The target is the DNA endonuclease I-HmuI-like NUMOD-like domain-containing protein from Lactococcus.

Target sequence: MTTWTDEMKAQVSKKWLNPFIVLDYKDDVVGVYRNSKQCERENEFGFSSMGIRNCLNGRAKTHKGFRFEKISIELYKESTGEE

Starting nanobody: EVQLVESGGGLVQAGGSLRLFCAASGFDVDGGLNAWLRQAPGKRREWVADIVLGNRVRYADSVKDRFTISRDNAKNTVSLQMNSLKPEDTAIYFCARIEYVPPVFYGRTEEFYDYWGQGTQVTVSS

Here is the predicted structure of the unmutated complex.
Amino acid sequence: MTTWTDEMKAQVSKKWLNPFIVLDYKDDVVGVYRNSKQCERENEFGFSSMGIRNCLNGRAKTHKGFRFEKISIELYKESTGEE
Amino acid sequence: EVQLVESGGGLVQAGGSLRLFCAASGFDVDGGLNAWLRQAPGKRREWVADIVLGNRVRYADSVKDRFTISRDNAKNTVSLQMNSLKPEDTAIYFCARIEYVPPVFYGRTEEFYDYWGQGTQVTVSS
Repeated sequence: MTTWTDEMKAQVSKKWLNPFIVLDYKDDVVGVYRNSKQCERENEFGFSSMGIRNCLNGRAKTHKGFRFEKISIELYKESTGEE
Repeated sequence: EVQLVESGGGLVQAGGSLRLFCAASGFDVDGGLNAWLRQAPGKRREWVADIVLGNRVRYADSVKDRFTISRDNAKNTVSLQMNSLKPEDTAIYFCARIEYVPPVFYGRTEEFYDYWGQGTQVTVSS
């Protein structure tokens, strides 16, 4: 058995807290994610983890026309209810 | 028990202003997503504005630059300042809340919200 289950992959993704928000061209917040891997898996726009990280690192201003902005772990947990 | 109670509605002439208040109990307004929606006669309920992730606000295109949503944590209220009112703003205005924001929150339909107030009527005469 060489593949992770969906539950195991989701559990690993939930442990990494590097949260950020996604902003559209109007600067409206359209998403909030715990990390870039969650965003890559769950977004509807074809974002890649590398494209997301390049925006978060300041290497790029946009990815697929969106901006990505880090937020504190405290704001993330308060907003989403995650522990 | 979570409750949302709207107030501040009434009759106003076009070009006028009103301020709506949503008094919250059973939760703190500084978390989650707090929104205003409205329903005009014969139409479905439409999203107007929300405040989320601290102080980040969003507005429908039809009200942008005329309406301002704000939060008062001390009074545990969310308000909607409505300026330059037009007859097409006539509707029942509802405050609504999502307790915990999902990863994607483009959704602005009635099924999206966990809690609703009873609504307050705003009537804008020409």

Nothing here is measured in a lab: both the structures and the verdict on each mutation are computed predictions.

What happens if the nanobody, numbered sequentially like the target, changes arginine 58 to tyrosine and tyrosine 106 to phenylalanine? Arg58, in CDR2, rests against target Asp28 and hydrogen-bonds to the backbone of Val29. Tyr106, in CDR3, lies against target Val30 and Phe45.

Result: The variant is predicted to bind far worse, so the starting design remains the current lead. It cannot be placed reliably on the target, and neither mutation can be blamed alone.

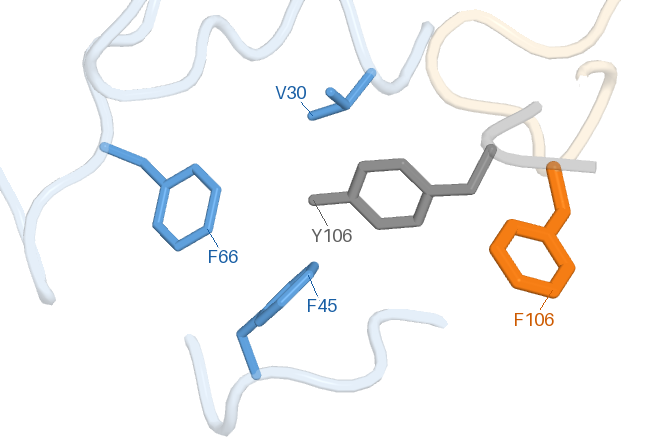
Tyrosine 106 to phenylalanine, overlaid on the earlier pose, with the old side chain gray, the new one orange, and target Val30, Phe45 and Phe66 blue. Dashes in these pictures mark polar contacts in a single prediction; some don't hold up in repeat predictions, and the text doesn't count them.

What about arginine 56 to histidine together with tyrosine 106 to arginine? Arg56, in CDR2, touches target Ile21 and Val29 and forms a salt bridge with Glu69, while Tyr106 covers target Val30 and Phe45.

Result: This pair is predicted to bind worse and is dropped. Its position is too uncertain to read contacts from, though a charge at 106 may suit those nonpolar neighbours poorly.

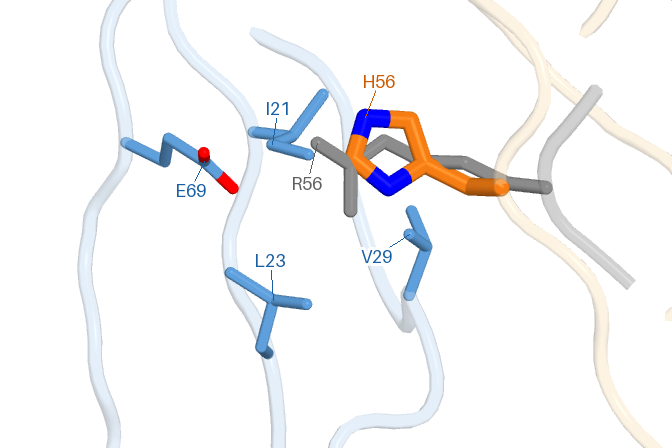
Arginine 56 to histidine, with target Ile21, Leu23, Val29 and Glu69.

How does the nanobody fare with glycine 54 to arginine and valine 104 to serine? Gly54, in CDR2, only grazes target Leu75, and Val104, in CDR3, brushes target Val30, Tyr33 and Glu42.

Result: It is predicted to bind far better and becomes the current lead. Arg54 lies along target Leu75 and forms a salt bridge with Glu78, and binder Leu53 now reaches Leu75 too. Ser104 makes only faint contact. Arginine's long stem and positive tip seem suited to a leucine bordered by acids, but this trial cannot divide the credit.

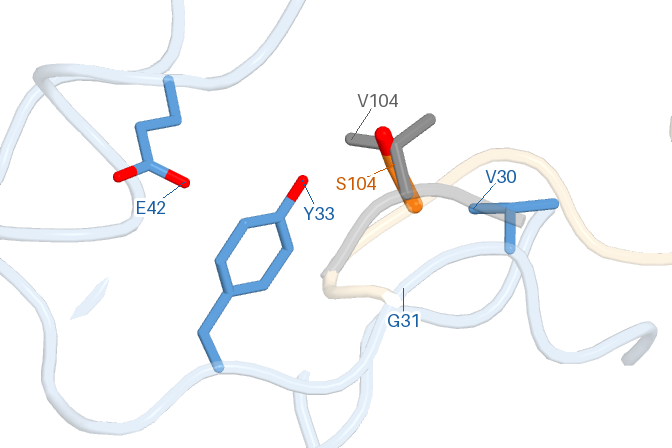
Valine 104 to serine, with target Val30, Gly31, Tyr33 and Glu42.

What would you expect from proline 103 to leucine? This CDR3 proline sits against target Tyr33, and its backbone hydrogen-bonds to that of Val32.

Result: The leucine version is predicted to bind worse, so proline stays. Leu103 keeps both interactions and adds contact with target Gln38 and Glu42, while binder Asp30 sits near the like-charged target Glu78. Proline's stiffening of the loop may matter more than the extra contact.

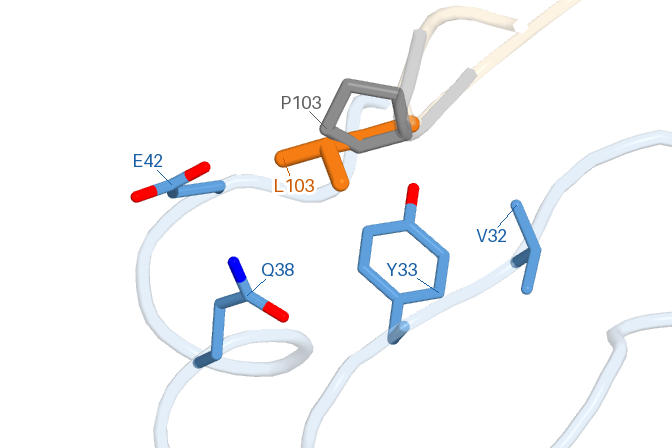
Proline 103 to leucine, with target Val32, Tyr33, Gln38 and Glu42.

And valine 101 to leucine, in the same loop? Val101 leans on target Ser79, and their backbones share a hydrogen bond.

Result: Predicted to bind better, this variant takes over as the current lead. Leu101 holds on to Ser79 and also reaches target Val32. The added nonpolar contact probably explains the gain, which comes even with binder Asp30 near target Glu78.

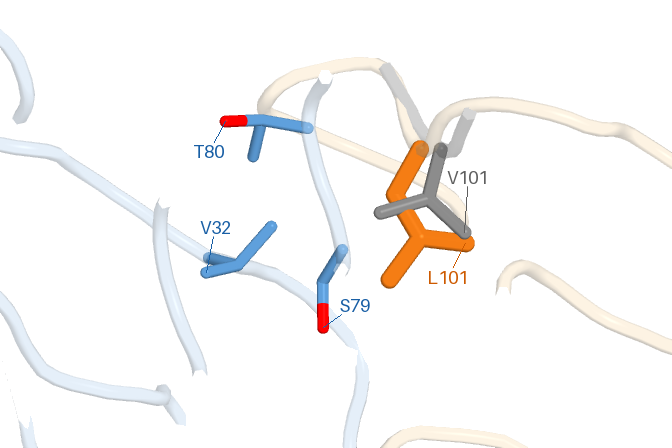
Valine 101 to leucine, with target Val32, Ser79 and Thr80.

What does arginine 54 to asparagine do? In the current lead, Arg54 touches target Leu75 and pairs with the charge of Glu78.

Result: The design is predicted to bind worse, and arginine is kept. Shorter and uncharged, Asn54 scarcely reaches either partner. This single change suggests that arginine's length, charge or both contribute in their own right.

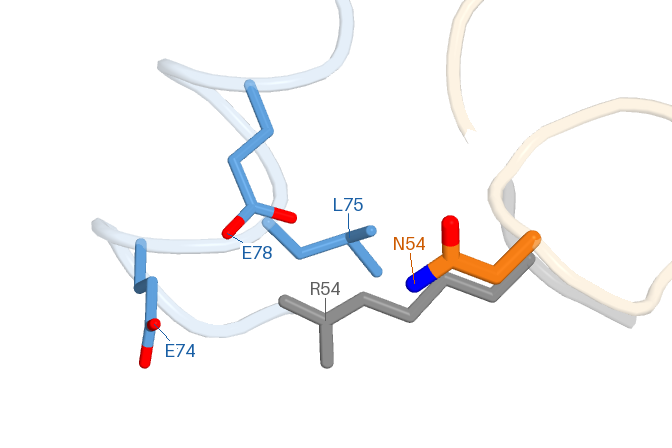
Arginine 54 to asparagine, with target Glu74, Leu75 and Glu78.

How about serine 104 to aspartate? Ser104 sits just within reach of target Val30, Gly31, Tyr33 and Glu44.

Result: With aspartate, the nanobody is predicted to bind worse, so serine remains. Asp104 puts a negative charge beside target Glu44, and repulsion is the likely cost. Even a residue in light contact feels the charges around it.

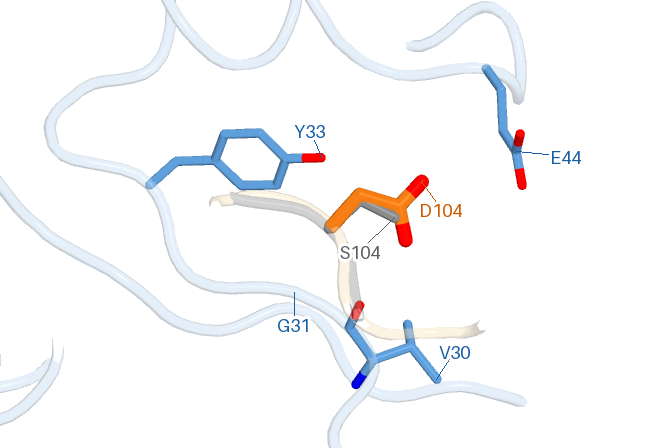
Serine 104 to aspartate, with target Val30, Gly31, Tyr33 and Glu44.

What follows from arginine 58 to lysine plus phenylalanine 105 to asparagine? Arg58 meets target Asp28 and the backbone of Val29. Phe105, in CDR3, spreads over target Val29, Val30, Gly31 and Val32, with a hydrogen bond between its backbone and that of Val30.

Result: The pair is predicted to bind far worse and is set aside. Asn105 keeps only the backbone bond. Lys58 bonds to the backbone of target Lys26 instead and, like binder Arg108, forms a salt bridge with Asp28. Binder Asp61 loses its bridge to Lys26, and binder Arg56 and Tyr106 slip off Val29 and Val30, respectively. Removing the ring from a nonpolar surface is a plausible cause, but the two mutations are not separated.

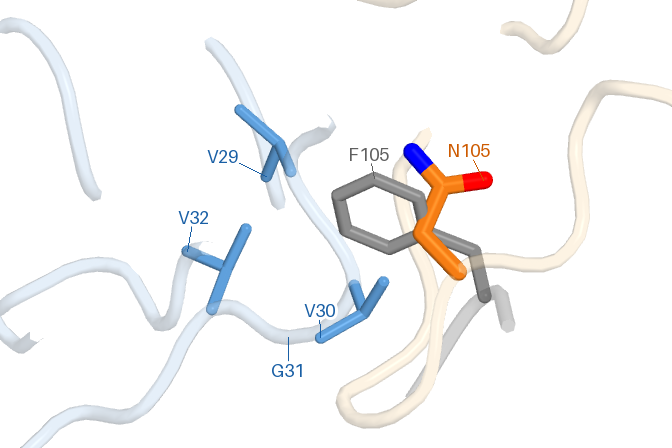
Phenylalanine 105 to asparagine, with target Val29, Val30, Gly31 and Val32.

What is your guess for isoleucine 98 to arginine? Ile98 lies early in CDR3 and has no lasting contact with the target.

Result: The variant is predicted to bind better and is carried forward as the current lead. Arg98 has no lasting contact either, so direct interactions do not explain the gain. Binder Asp30 is no longer close to target Glu78, and added positive charge may suit this acidic site, but both explanations are tentative.

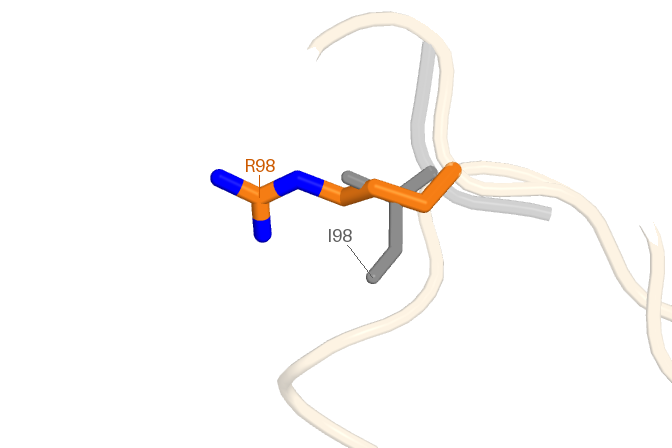
Isoleucine 98 to arginine, with no target residue near enough to draw.

Where does leucine 101 to asparagine take us? Leu101 now touches target Val32 and bonds backbone to backbone with Ser79.

Result: This design is predicted to bind far worse, so leucine stays. Asn101 retains the backbone bond but loses Val32. Further along the loop, Pro103, Ser104 and Phe105 lose interactions with target Tyr33, Glu44 and Val29, respectively, although Tyr106 gains Val29. Since asparagine resembles leucine in shape, a nonpolar side chain here probably helps seat the loop.

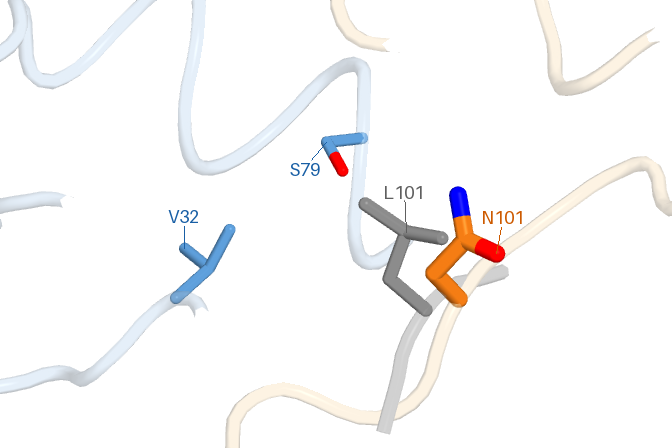
Leucine 101 to asparagine, with target Val32 and Ser79.

What if CDR2 takes both leucine 53 to glycine and arginine 56 to valine? Leu53 touches target Val29 and Leu75, while Arg56 lies over target Ile21 and Val29 and pairs with Glu69.

Result: The variant is predicted to bind far worse, and the current lead stands. No dependable arrangement of the complex emerges. Shortening both side chains may uncover the nonpolar patch around Val29, though each mutation's share is unknown.

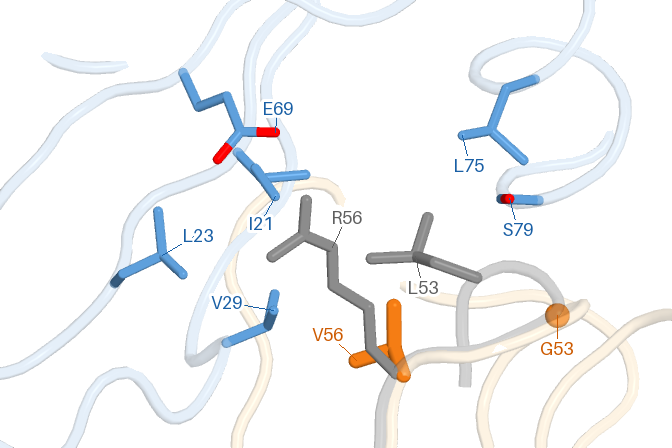
Arginine 56 to valine and leucine 53 to glycine, overlaid on the earlier pose, with target Ile21, Leu23, Val29, Glu69, Leu75 and Ser79.

What does arginine 56 to histidine do by itself? Arg56 has the same target partners: Ile21, Val29 and Glu69.

Result: It is predicted to bind about as well, and the current lead keeps arginine. His56 still covers Ile21 and Val29 but lacks the salt bridge. Elsewhere, binder Tyr106 gains a hydrogen bond to target Asp24, while Arg54 and Ser104 lose their links to target Glu74 and Glu44. The Glu69 bridge thus looks dispensable. Suspicion for the earlier trial with histidine shifts to Arg106, although that design differs at other positions.

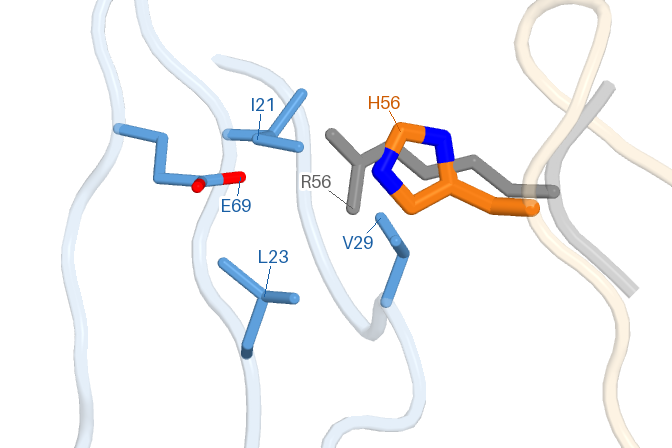
Arginine 56 to histidine, with target Ile21, Leu23, Val29 and Glu69.

How does tyrosine 106 to isoleucine compare? In the current lead, Tyr106 rests on target Val30.

Result: Predicted binding is essentially unchanged, and tyrosine is retained. Ile106 touches target Val30 and Phe45, which suggests that nonpolar bulk is enough here, with or without a ring.

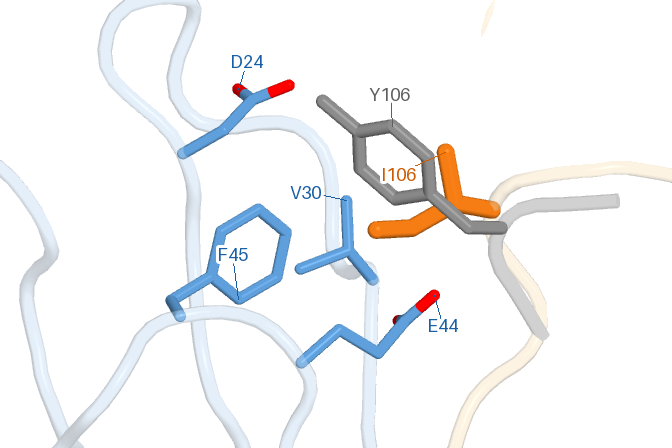
Tyrosine 106 to isoleucine, with target Asp24, Val30, Glu44 and Phe45.

And what of tyrosine 100 to serine? This CDR3 tyrosine lies against target Thr80 and Gly81.

Result: The serine variant is predicted to bind worse and is not kept. Ser100 only skims target Ser79, Thr80 and Gly81. Binder Leu101 regains contact with Ser79, and Asp30 again nears target Glu78. Serine is probably too small to replace the ring's broad surface.

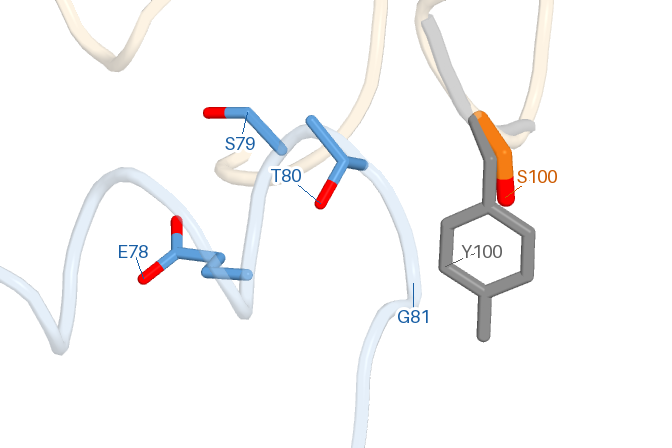
Tyrosine 100 to serine, with target Glu78, Ser79, Thr80 and Gly81.

What happens with serine 104 to valine, which restores the starting residue? In the current lead, Ser104 hydrogen-bonds to target Glu44.

Result: The nanobody is predicted to bind worse, so serine stays. Val104 brushes target Val30, Tyr33, Glu42 and Glu44, but its side chain cannot hydrogen-bond. A preference for a small, neutral hydrogen-bond donor would explain why both valine and aspartate trail serine.

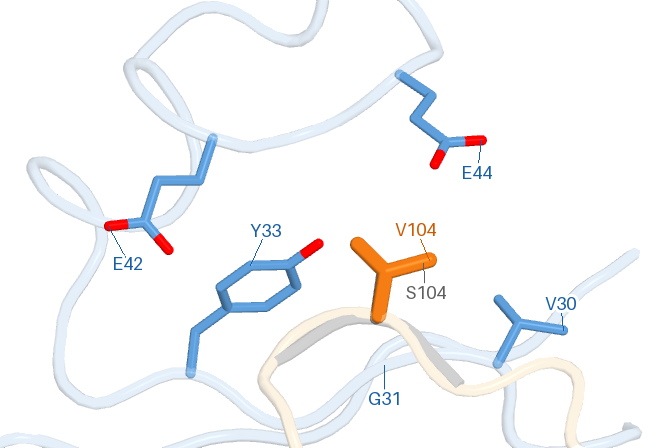
Serine 104 to valine, with target Val30, Gly31, Tyr33, Glu42 and Glu44.

What do you expect from arginine 56 to glycine? Recall that Arg56 covers target Ile21 and Val29 and bridges to Glu69.

Result: This variant is predicted to bind worse and is dropped. Gly56 makes no sustained contact, and binder Arg54 loses its salt bridge to target Glu74. Since histidine is tolerated, covering the nonpolar pair appears to be this position's main job.

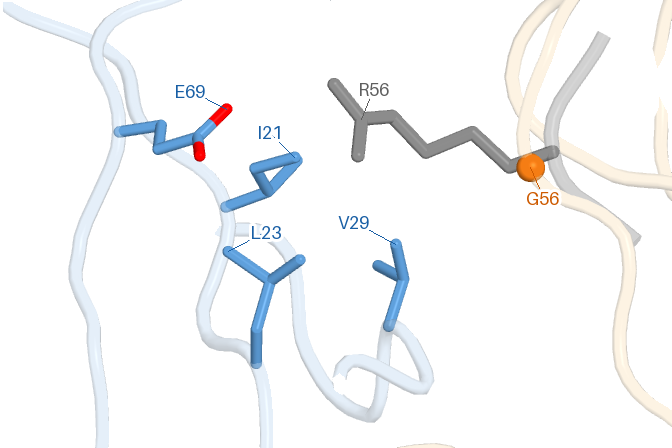
Arginine 56 to glycine, with target Ile21, Leu23, Val29 and Glu69.

The best design overall carries glycine 54 to arginine, isoleucine 98 to arginine, valine 101 to leucine and valine 104 to serine. It is predicted to bind far better than the start, with a confidently modelled interface.

Final sequence: EVQLVESGGGLVQAGGSLRLFCAASGFDVDGGLNAWLRQAPGKRREWVADIVLRNRVRYADSVKDRFTISRDNAKNTVSLQMNSLKPEDTAIYFCARREYLPPSFYGRTEEFYDYWGQGTQVTVSS

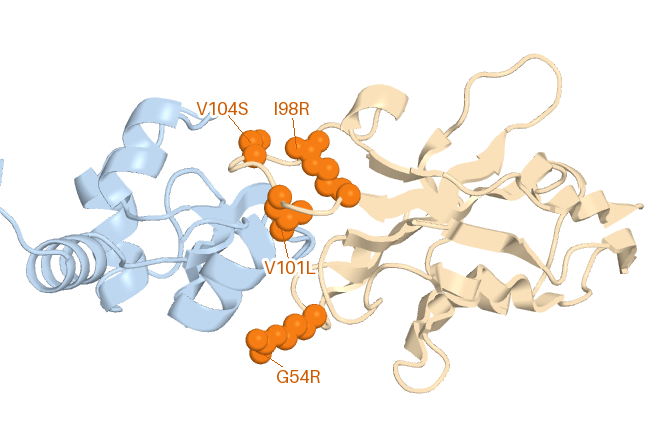
The final complex, with the target pale blue, the binder pale orange and side chains that differ from the start as orange spheres.

So what does this target want from a binder? The predictions favor nonpolar cover over its stretch from Val29 to Val32, with complementary polar groups around it. In CDR3, that means leucine at 101 against target Val32, proline at 103 against Tyr33 and probably phenylalanine at 105 across the stretch, each also making a backbone hydrogen bond. They favor a broad ring at 100, serine at 104 facing target Glu44, and tyrosine or isoleucine at 106. Arginine is preferred at 98, for unclear reasons.

In CDR2, the predictions favor arginine at 54, reaching target Glu74, Leu75 and Glu78, and enough bulk at 56 to cover target Ile21 and Val29. Binder Leu53 and Arg58 seem worth keeping, though, like Phe105, they are changed only in paired mutations. Framework Asp61 pairs with target Lys26 but is untested. The predictions argue against an acid beside target Glu44, a polar replacement for Leu101, trading Pro103 for extra contact, and small side chains at binder positions 54, 56 and 100.